# Side-chain swaps in a minibinder for a bacterial target

The starting design is a 63-residue minibinder that rests two helices against a surface made mostly of loops. Its target is a succinylglutamate desuccinylase / aspartoacylase family protein from Alphaproteobacteria. All structures and binding effects here are computed, not measured, and may be mistaken.

Target sequence: MNVAPPIELAPPDLRPWRTGNTGIPHVWTFTGALEGPDVVILSLLHGNEISGALALTRMLEGGLRPNAGSLSLIFANVAAFERFDPARPRNSRFVDEDMNRLWDDRLYQRPALTCERRRARELLPILERADFVLDLHSMYSGTVPLMLSGWGAAGRELAARVGAPSVVVADRGHEDGRRLIDWANSAEGEGRPAAVLLEAGQHWARSTARTAFDISIRFLQVVGSIDDESAGAFSGSVPPGQNQRLVEVTDVVTVTSTDFAFVRPFGDLEVIDESGTVIAHEAGRMIRTPYDACVLVMPTNLPRPGLTAVRLGRFVSLPVF

Starting design: MKNLSVQDQKDILNIAIHRVIRDSSHQLNDLELQGLTNSAEKKRVMKTYQDSIQYLKEAIKAL

This is the structural model for those sequences.
């Protein structure tokens, strides 16, 4: 029987940050003295992924300001976040719909039927003006930090520039709706930001909040928002991006039957040596690896209908951009 | 009332999928907190919600 992960984090108090300084609630934009990029870091596209909100709160409390360009710090789905309950920590991911499945090119052009769509429309003008976006997430089952780049070159190049965490995952996203980073990195949207998504660790581990903060500071330094001195004042603990590796996702295994089960517990980024190795069974069939050296990306220890069980991929050479 | 565009129909169906996922997750989480992780009730709830999601996804593909 799987043991529920411990809750080591308390949700931050976002009331001091409600008003913002842009006219949009929970949005804080600061401008540096020098010309530079427009940068966004956001958290809480999912309301129970509180580690990113803690990281942003720490930046605000610490008085973090860009040296160049602009920096927007965004608490996104605050309506969902306000429902976070430590006794039911999985029940506040969203109010009406997943806020990371709705970034349609026509978001402005239709009635906003959900609170998440109304919030996304409030945020879209800031996101459209951005040069770089970091989207802070965490995982229920996984513990190893990952940078999700999306499939295209813009996200891969940005992930490589940041150089941390040590594993970059390139994937095509979800069939049931477009992620923010896939909207941002779209070739259709020349002039849209380059964006990456950090899976900073397990949702409620202390280390996840620390990782989200430290990688955010490195992100700001790398894209030219803050200088080396400012980065050192806030965080000196993110190692250089030595040995960064890229996993290209080739397959997504989605739970479709109530009897889905992995054949054993798999570790984060576990490599299955031989093609055709059985990794799960479901509805009287075996699910097998499609090639040698198959990497299991974010295997869940809590399979649920309609949700991803695991992504399958390969380590590839990380190109120099 | 106007006929719904294809994209409006897809939006409505996707919202319905998300609400099925939300409601199934809440119910399954509660059963698990009660210690009913391998119960017939959990299996029945999972199957009902899974069939609903599949039906709605097929309806979207047909648009």
């Amino acid at each position: 029987m799987n043991v529920a992960p411990p809750i080591e984090l308390a949700p931050p108090d976002l009331r001091p940050w409600r008003t913002g300084n842009t006219g949009i609630p929970h949005v804080w934009t600061f401008t540096g003295a020098l010309e530079g990029p427009d940068v966004v870091i956001l958290s809480l596209l999912h309301g129970n992924e509180i580690s990113g909100a803690l990281a942003l709160t720490r930046m605000l409390e610490g008085g973090l300001r860009p040296n160049a360009g602009s920096l927007s710090l965004i608490f996104a789905n605050v309506a969902a976040f306000e429902r976070f309950d430590p006794a039911r920590p999985r029940n506040s991911r969203f109010v009406d719909e997943d806020m990371n499945r709705l970034w349609d090119d026509r978001l402005y052009q239709r009635p906003a039927l959900t609170c998440e769509r109304r919030r996304a429309r409030e945020l879209l003008p800031i996101l459209e003006r951005a040069d770089f976006v970091l989207d802070l997430h965490s995982m229920y089952s996984g513990t190893v930090p990952l940078m999700l780049s999306g499939w295209g070159a813009a996200g891969r190049e940005l992930a490589a520039r940041v150089g941390a965490p040590s594993v970059v995952v390139a994937d095509r996203g979800h069939e049931d709706g477009r992620r923010l980073i896939d909207w941002a990195n779209s070739a259709e949207g020349e002039g849209r930001p380059a964006a990456v998504l950090l899976e900073a660790g397990q949702h409620w581990a202390r280390s996840t909040a620390r990782t989200a903060f430290d990688i955010s500071i490195r992100f700001l330094q790398v894209v030219g928002s803050i200088d080396d001195e400012s980065a050192g004042a806030f965080s000196g603990s993110v190692p250089p991006g030595q040995n960064q590796r890229l996993v290209e996702v080739t397959d997504v295994v989605t739970v479709t039957s109530t009897d889905f089960a992995f054949v054993r517990p798999f570790g984060d980024l576990e490599v299955i040596d031989e093609s055709g190795t059985v990794i799960a069974h479901e509805a009287g069939r075996m699910i097998r690896t499609p090639y040698d050296a198959c990497v299991l990306v974010m295997p869940t220890n809590l399979p649920r209908p309609g949700l991803t069980a695991v992504r399958l991929g390969r380590f590839v050479s990380l190109p120099v951009f | 009332m106007k006929n719904l565009s294809v994209q409006d129909q897809k939006d409505i169906l996707n919202i319905a999928i998300h609400r099925v996922i939300r409601d199934s997750s809440h119910q399954l989480n509660d059963l698990e907190l009660q210690g009913l992780t391998n119960s017939a009730e959990k299996k029945r709830v999972m199957k009902t919600y899974q069939d609903s999601i599949q039906y709605l996804k097929e309806a979207i593909k047909a648009l």

On the binder's first helix, Asn29, Asp30 and Glu32 meet a positive patch formed by target Arg88, Arg90 and Arg304. Binder His18 and Arg22 lie against target Phe94. On the second helix, Met46 and Gln50 touch target Pro305.

Each trial alters the working design, the best so far, and is compared with it.

## 1. Gln7Tyr and Glu32Ala

How does the binder fare with Gln7Tyr and Glu32Ala?

It ranks far lower, and both swaps are dropped. On the first helix, Gln7 lies against target Arg106 and Arg110, while Glu32 forms salt bridges with target Arg90 and Arg304. Alanine cannot make such bridges, but the variant has no reliable placement, and this trial cannot separate the swaps.

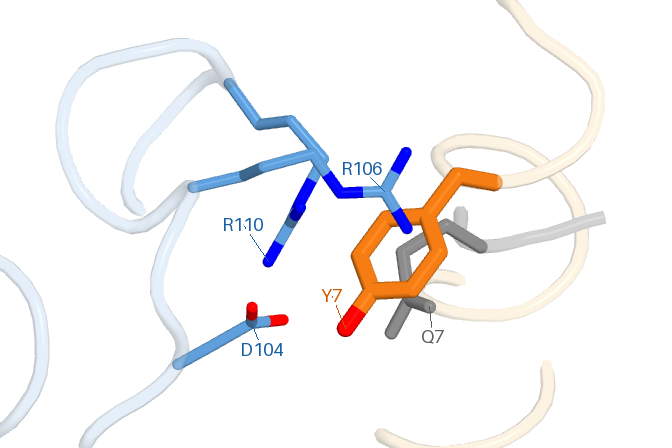
Gln7Tyr is overlaid on the earlier pose, with the old side chain gray, the new one orange and target Asp104, Arg106 and Arg110 blue. Here and below, any dashes link polar atoms that lie close in one sampled model; the text counts only contacts that most of the models share.

## 2. Glu32Lys

What does Glu32Lys do alone?

It is predicted to diminish binding greatly, so Glu32 stays. No dependable bound structure emerges. A likely reason is that a positive lysine replaces the acid that pairs with target Arg90 and Arg304, turning attraction into repulsion.

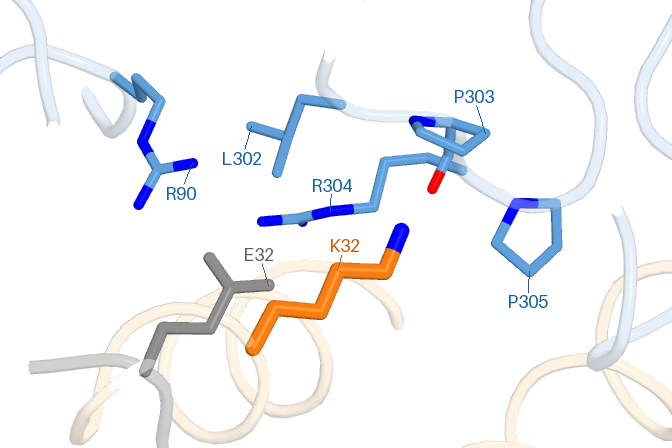
Glu32Lys is overlaid on the earlier pose near target Arg90 and Arg304.

## 3. Lys57Glu

What follows from Lys57Glu on the second helix?

The ranking is essentially unchanged, and Lys57 stays. Neither side chain touches the target steadily, which may explain why reversing the charge is tolerated. Elsewhere, binder Tyr49 gains contact with target Arg304 and Pro305, while binder Asp11 loses its salt bridge to target Arg110.

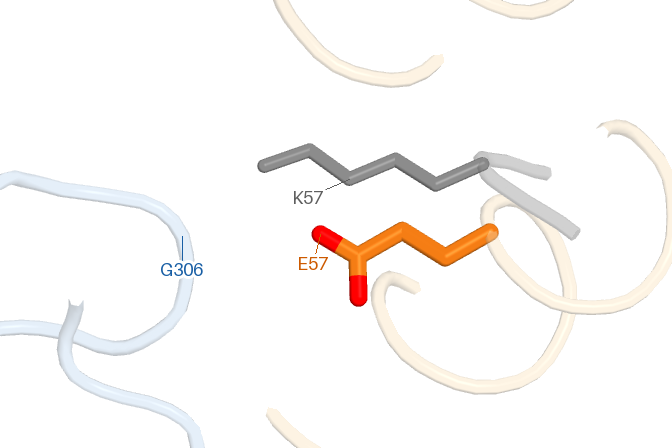
Lys57Glu is shown with target Gly306.

## 4. Asp11Trp and Arg19His

Where does a variant with Asp11Trp and Arg19His rank?

It ranks far lower and is set aside. These first-helix positions begin with salt bridges, Asp11 to target Arg110 and Arg19 to target Asp96. Lost charge pairing or tryptophan's bulk could matter, but the variant's position is too uncertain to tell.

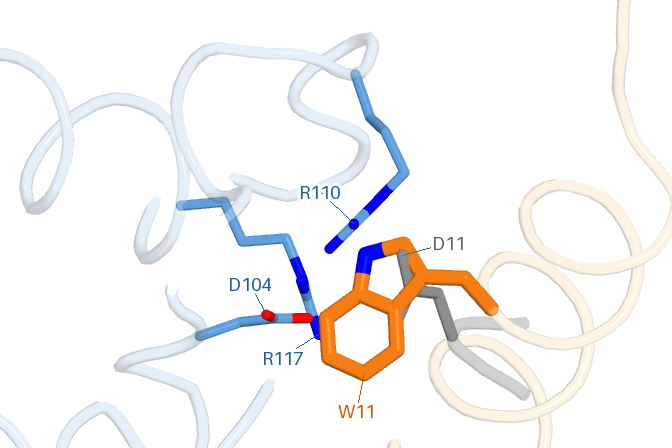
Asp11Trp is superimposed on the earlier pose beside target Asp104, Arg110 and Arg117.

## 5. Ser25Gln

What is the effect of Ser25Gln on the first helix?

Predicted binding falls sharply, so the swap is dropped. Ser25 only grazes target Asn91 and Arg304. A longer, neutral side chain may fit poorly here, though there is no trustworthy pose to confirm it.

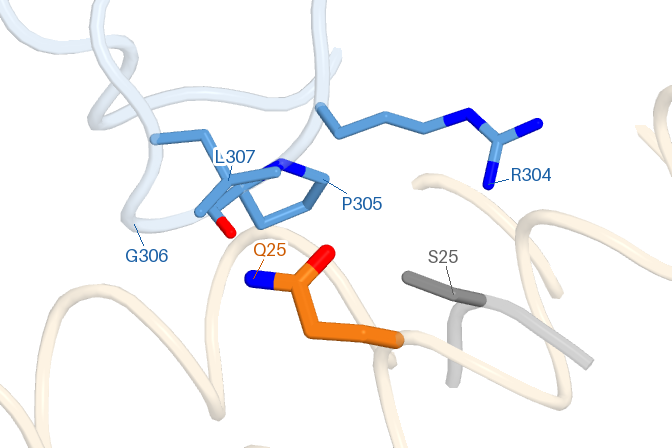
Ser25Gln is overlaid on the earlier pose near target Arg304, Pro305 and Leu307.

## 6. Ser25Thr

How does Ser25Thr compare with the working design?

It also ranks far lower and is discarded. Threonine keeps serine's hydroxyl but adds a methyl branch, which might crowd the site near target Arg304 or suit the helix less well. The variant cannot be placed reliably, so the cause remains open.

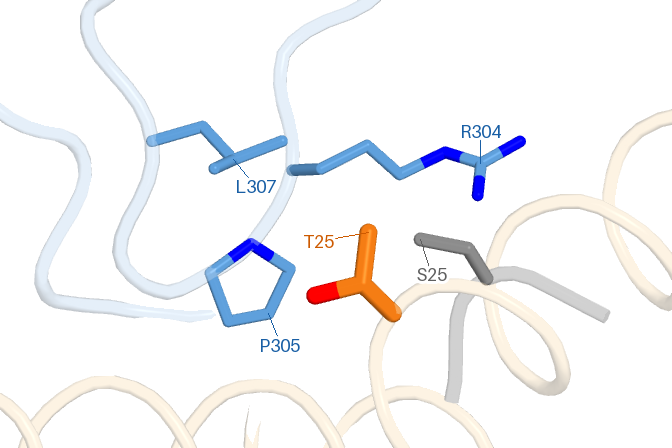
Ser25Thr is superimposed on the earlier pose with target Arg304, Pro305 and Leu307.

## 7. Asp30Ile

What happens with Asp30Ile on the first helix?

The swap is predicted to diminish binding severely, and Asp30 stays. Aspartate forms a salt bridge with target Arg88 that nonpolar isoleucine cannot replace. That loss may be why no convincing bound arrangement appears.

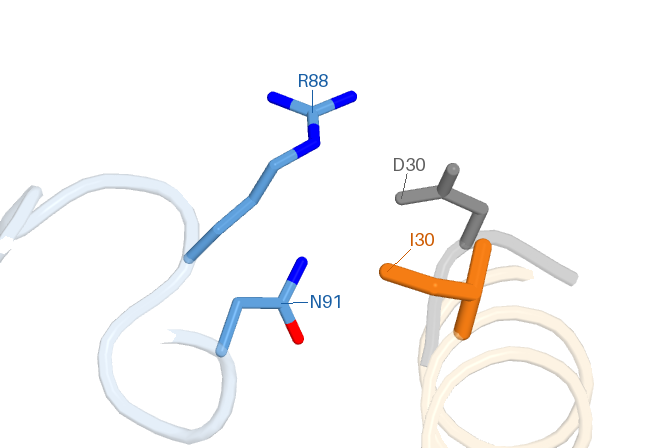
Asp30Ile is overlaid on the earlier pose beside target Arg88 and Asn91.

## 8. Asn29Asp and Lys57Glu

How do Asn29Asp and Lys57Glu fare together?

They rank about level with the working design, and neither is kept. On the first helix, Asn29 hydrogen-bonds to target Arg90, Asn91 and Arg304. Aspartate exchanges that network for a salt bridge to target Arg90, plausibly an even trade. Binder Glu57 merely brushes target Gly306.

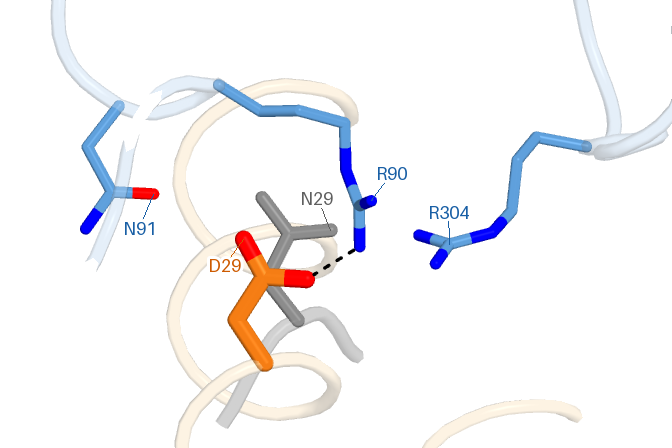
Asn29Asp is shown among target Arg90, Asn91 and Arg304.

## 9. Ser25Asp

What does Ser25Asp do?

It is predicted to boost binding and enters the working design. Where serine makes only glancing contact, aspartate forms salt bridges with target Arg90 and Arg304. Given the glutamine and threonine results, the benefit probably comes from a compact negative group rather than added size. Binder Tyr49 also engages target Arg304 and Pro305, although binder Asn29 loses its hydrogen bond to that arginine.

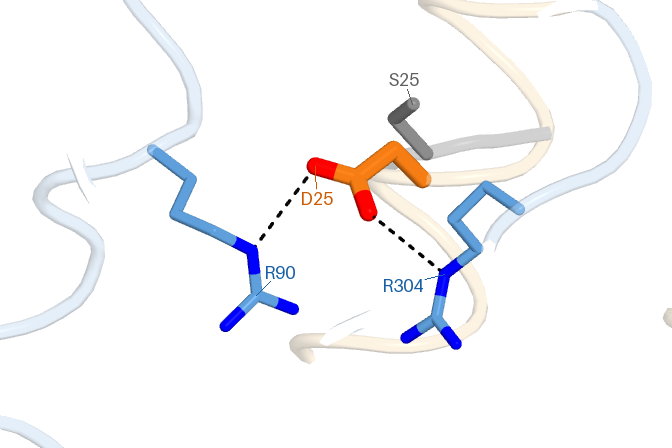
Ser25Asp appears with target Arg90 and Arg304.

## 10. Arg19Gly and Lys42Tyr

Where do Arg19Gly and Lys42Tyr take the ranking?

The variant ranks higher, and both swaps carry forward. Glycine gives up Arg19's salt bridge to target Asp96, leaving only faint contact. On the second helix, Tyr42 skims target Arg304, whereas Lys42 has no steady partner. Binder Asp8 also comes to rest against target Arg110. These contacts do not clearly explain the gain, and neither swap can be credited alone.

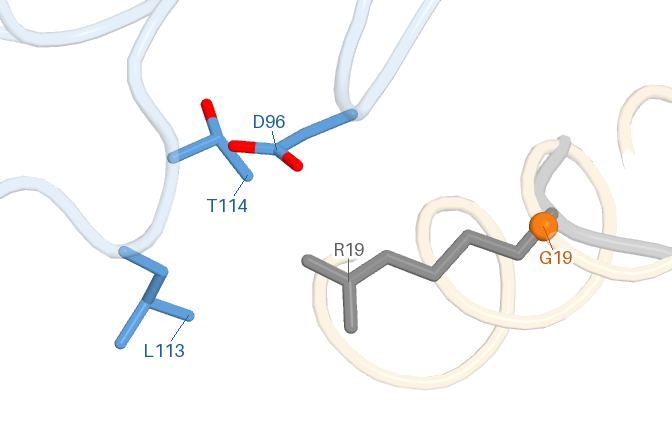
Arg19Gly is shown near target Asp96, Leu113 and Thr114.

## 11. Tyr49Arg

How does the design respond to Tyr49Arg on the second helix?

It ranks higher, and Arg49 joins the working design. Like tyrosine, arginine lies against target Arg304 and Pro305 and hydrogen-bonds to the proline's backbone, but it also brings like charges close together. Changes nearby may compensate: binder Asn29 regains hydrogen bonds to target Arg90 and Arg304, and binder Met46 meets target Arg304. However, binder Asp25 loses its bridge to target Arg90, so the explanation is uncertain.

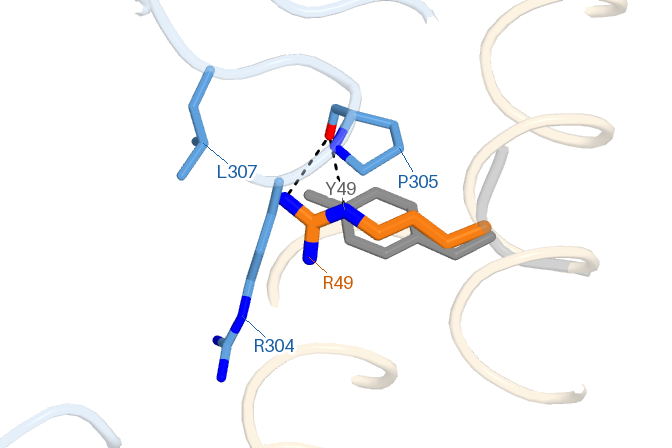
Tyr49Arg is drawn beside target Arg304, Pro305 and Leu307.

## 12. His26Glu

What comes of His26Glu on the first helix?

Predicted binding holds about steady, and His26 stays. Glutamate loses histidine's hydrogen bond to the backbone of target Asn91 but still leans on that residue, suggesting that the bond is dispensable.

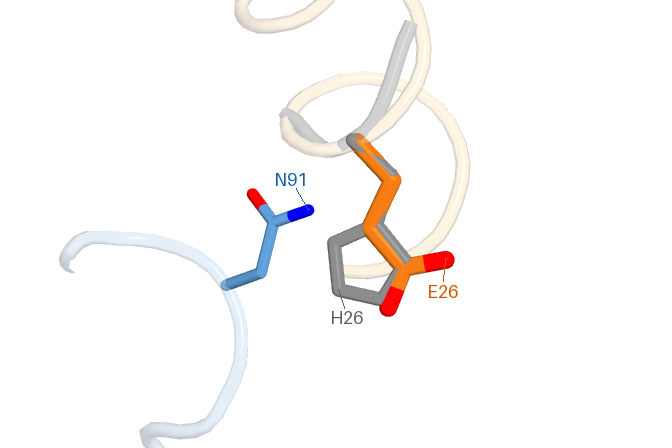
His26Glu is shown with target Asn91.

## 13. His18Lys and Gln50Val

What is the result of combining His18Lys with Gln50Val?

The pair is predicted to diminish binding and is dropped. His18 nestles among target Phe94, Glu97, Asp98 and Arg101, hydrogen-bonding to target Asp176 and the Asp98 backbone. Lysine makes a salt bridge to target Asp176 but loses Asp98 and Arg101. Valine keeps contact with target Ser257 and Pro305 but lacks Gln50's hydrogen bonds to target Thr258. Either loss could contribute.

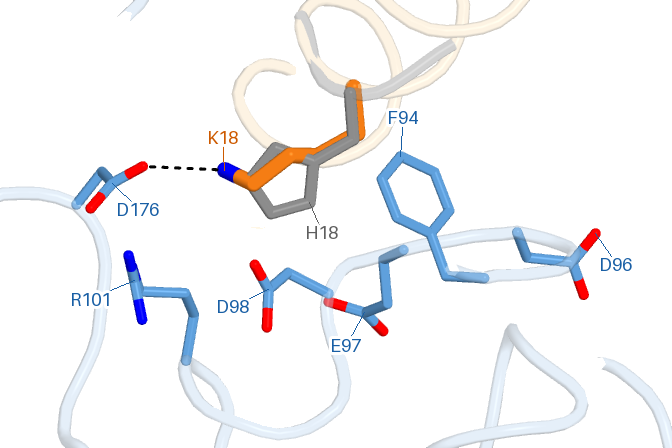
His18Lys appears among target Phe94, Glu97, Asp98, Arg101 and Asp176.

## 14. Arg22Met and Arg49Phe

How does a variant carrying Arg22Met and Arg49Phe rank?

It ranks far lower, so both arginines stay. Met22 still touches target Phe94, and Phe49 still touches target Arg304 and Pro305, but the hydrogen bonds to the backbones of target Val95 and Pro305 disappear. Nonpolar contact seems insufficient at one or both positions.

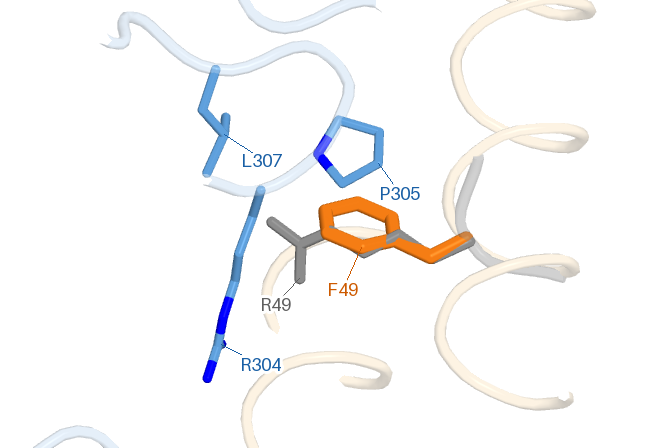
Arg49Phe is shown beside target Arg304, Pro305 and Leu307.

## 15. Arg22Trp and Asn29Glu

What do Arg22Trp and Asn29Glu do together?

They lower the ranking, and neither is kept. Tryptophan stays against target Phe94, but its hydrogen bond goes to the backbone of target Asn91 instead of Val95. Glutamate replaces Asn29's hydrogen-bond network with a salt bridge to target Arg90 and contact with target Arg88. The original bonds may fit better, though the swaps' effects cannot be separated.

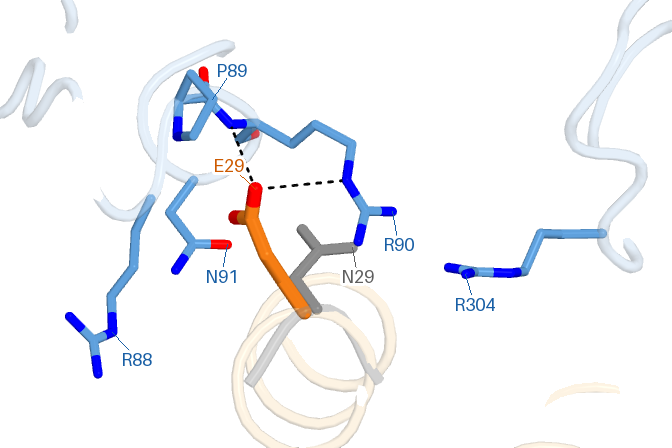
Asn29Glu is drawn with target Arg88, Arg90, Asn91 and Arg304.

## 16. His18Asn

How does His18Asn fare?

It makes little difference to the ranking, and His18 stays. Asparagine loses target Arg101 and Asp176 but keeps contact with target Phe94 and Glu97 and the hydrogen bond to the target's Asp98 backbone. Lysine lacks that bond, hinting that it matters, although lysine appears only alongside another swap.

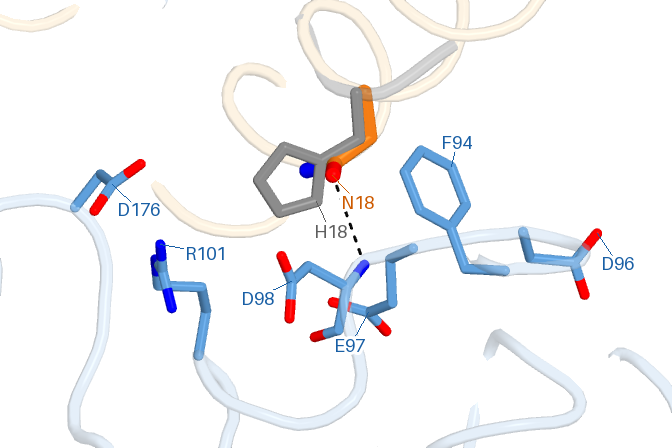
His18Asn is shown among target Phe94, Glu97, Asp98 and Asp176.

## The final design and what the target favors

The best design comes from trial 11. It carries Arg19Gly, Ser25Asp, Lys42Tyr and Tyr49Arg, ranks far higher than the start and has a confidently predicted interface.

Final sequence: MKNLSVQDQKDILNIAIHGVIRDSDHQLNDLELQGLTNSAEYKRVMKTRQDSIQYLKEAIKAL

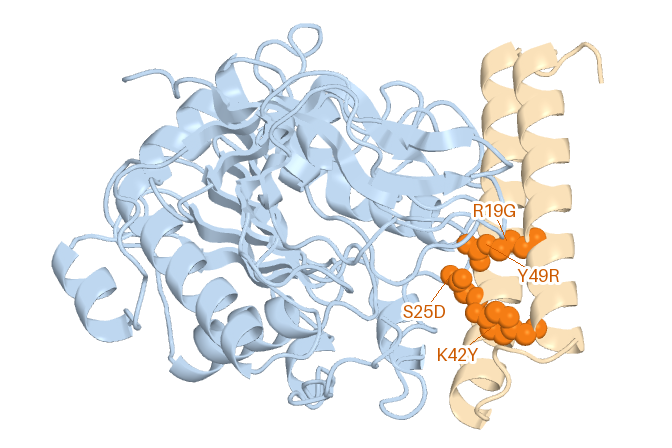
The final complex shows the target in pale blue, the binder in pale orange and the side chains that differ from the start as orange spheres.

The predictions favor acids facing the target's Arg88, Arg90 and Arg304: aspartate at binder positions 25 and 30, and glutamate at 32. Position 29 accepts a short polar side chain, asparagine or aspartate.

They also favor side chains that both lie against the target and hydrogen-bond to its loop backbones: histidine or asparagine at binder position 18, arginine at 22 and 49, and glutamine at 50. The evidence for 22 and 50 comes from paired swaps, as does that for Gly19 and Tyr42. Positions 26 and 57 tolerate glutamate.

The predictions argue against glutamine or threonine at 25, removing the acids at 30 or 32, and making both 22 and 49 nonpolar.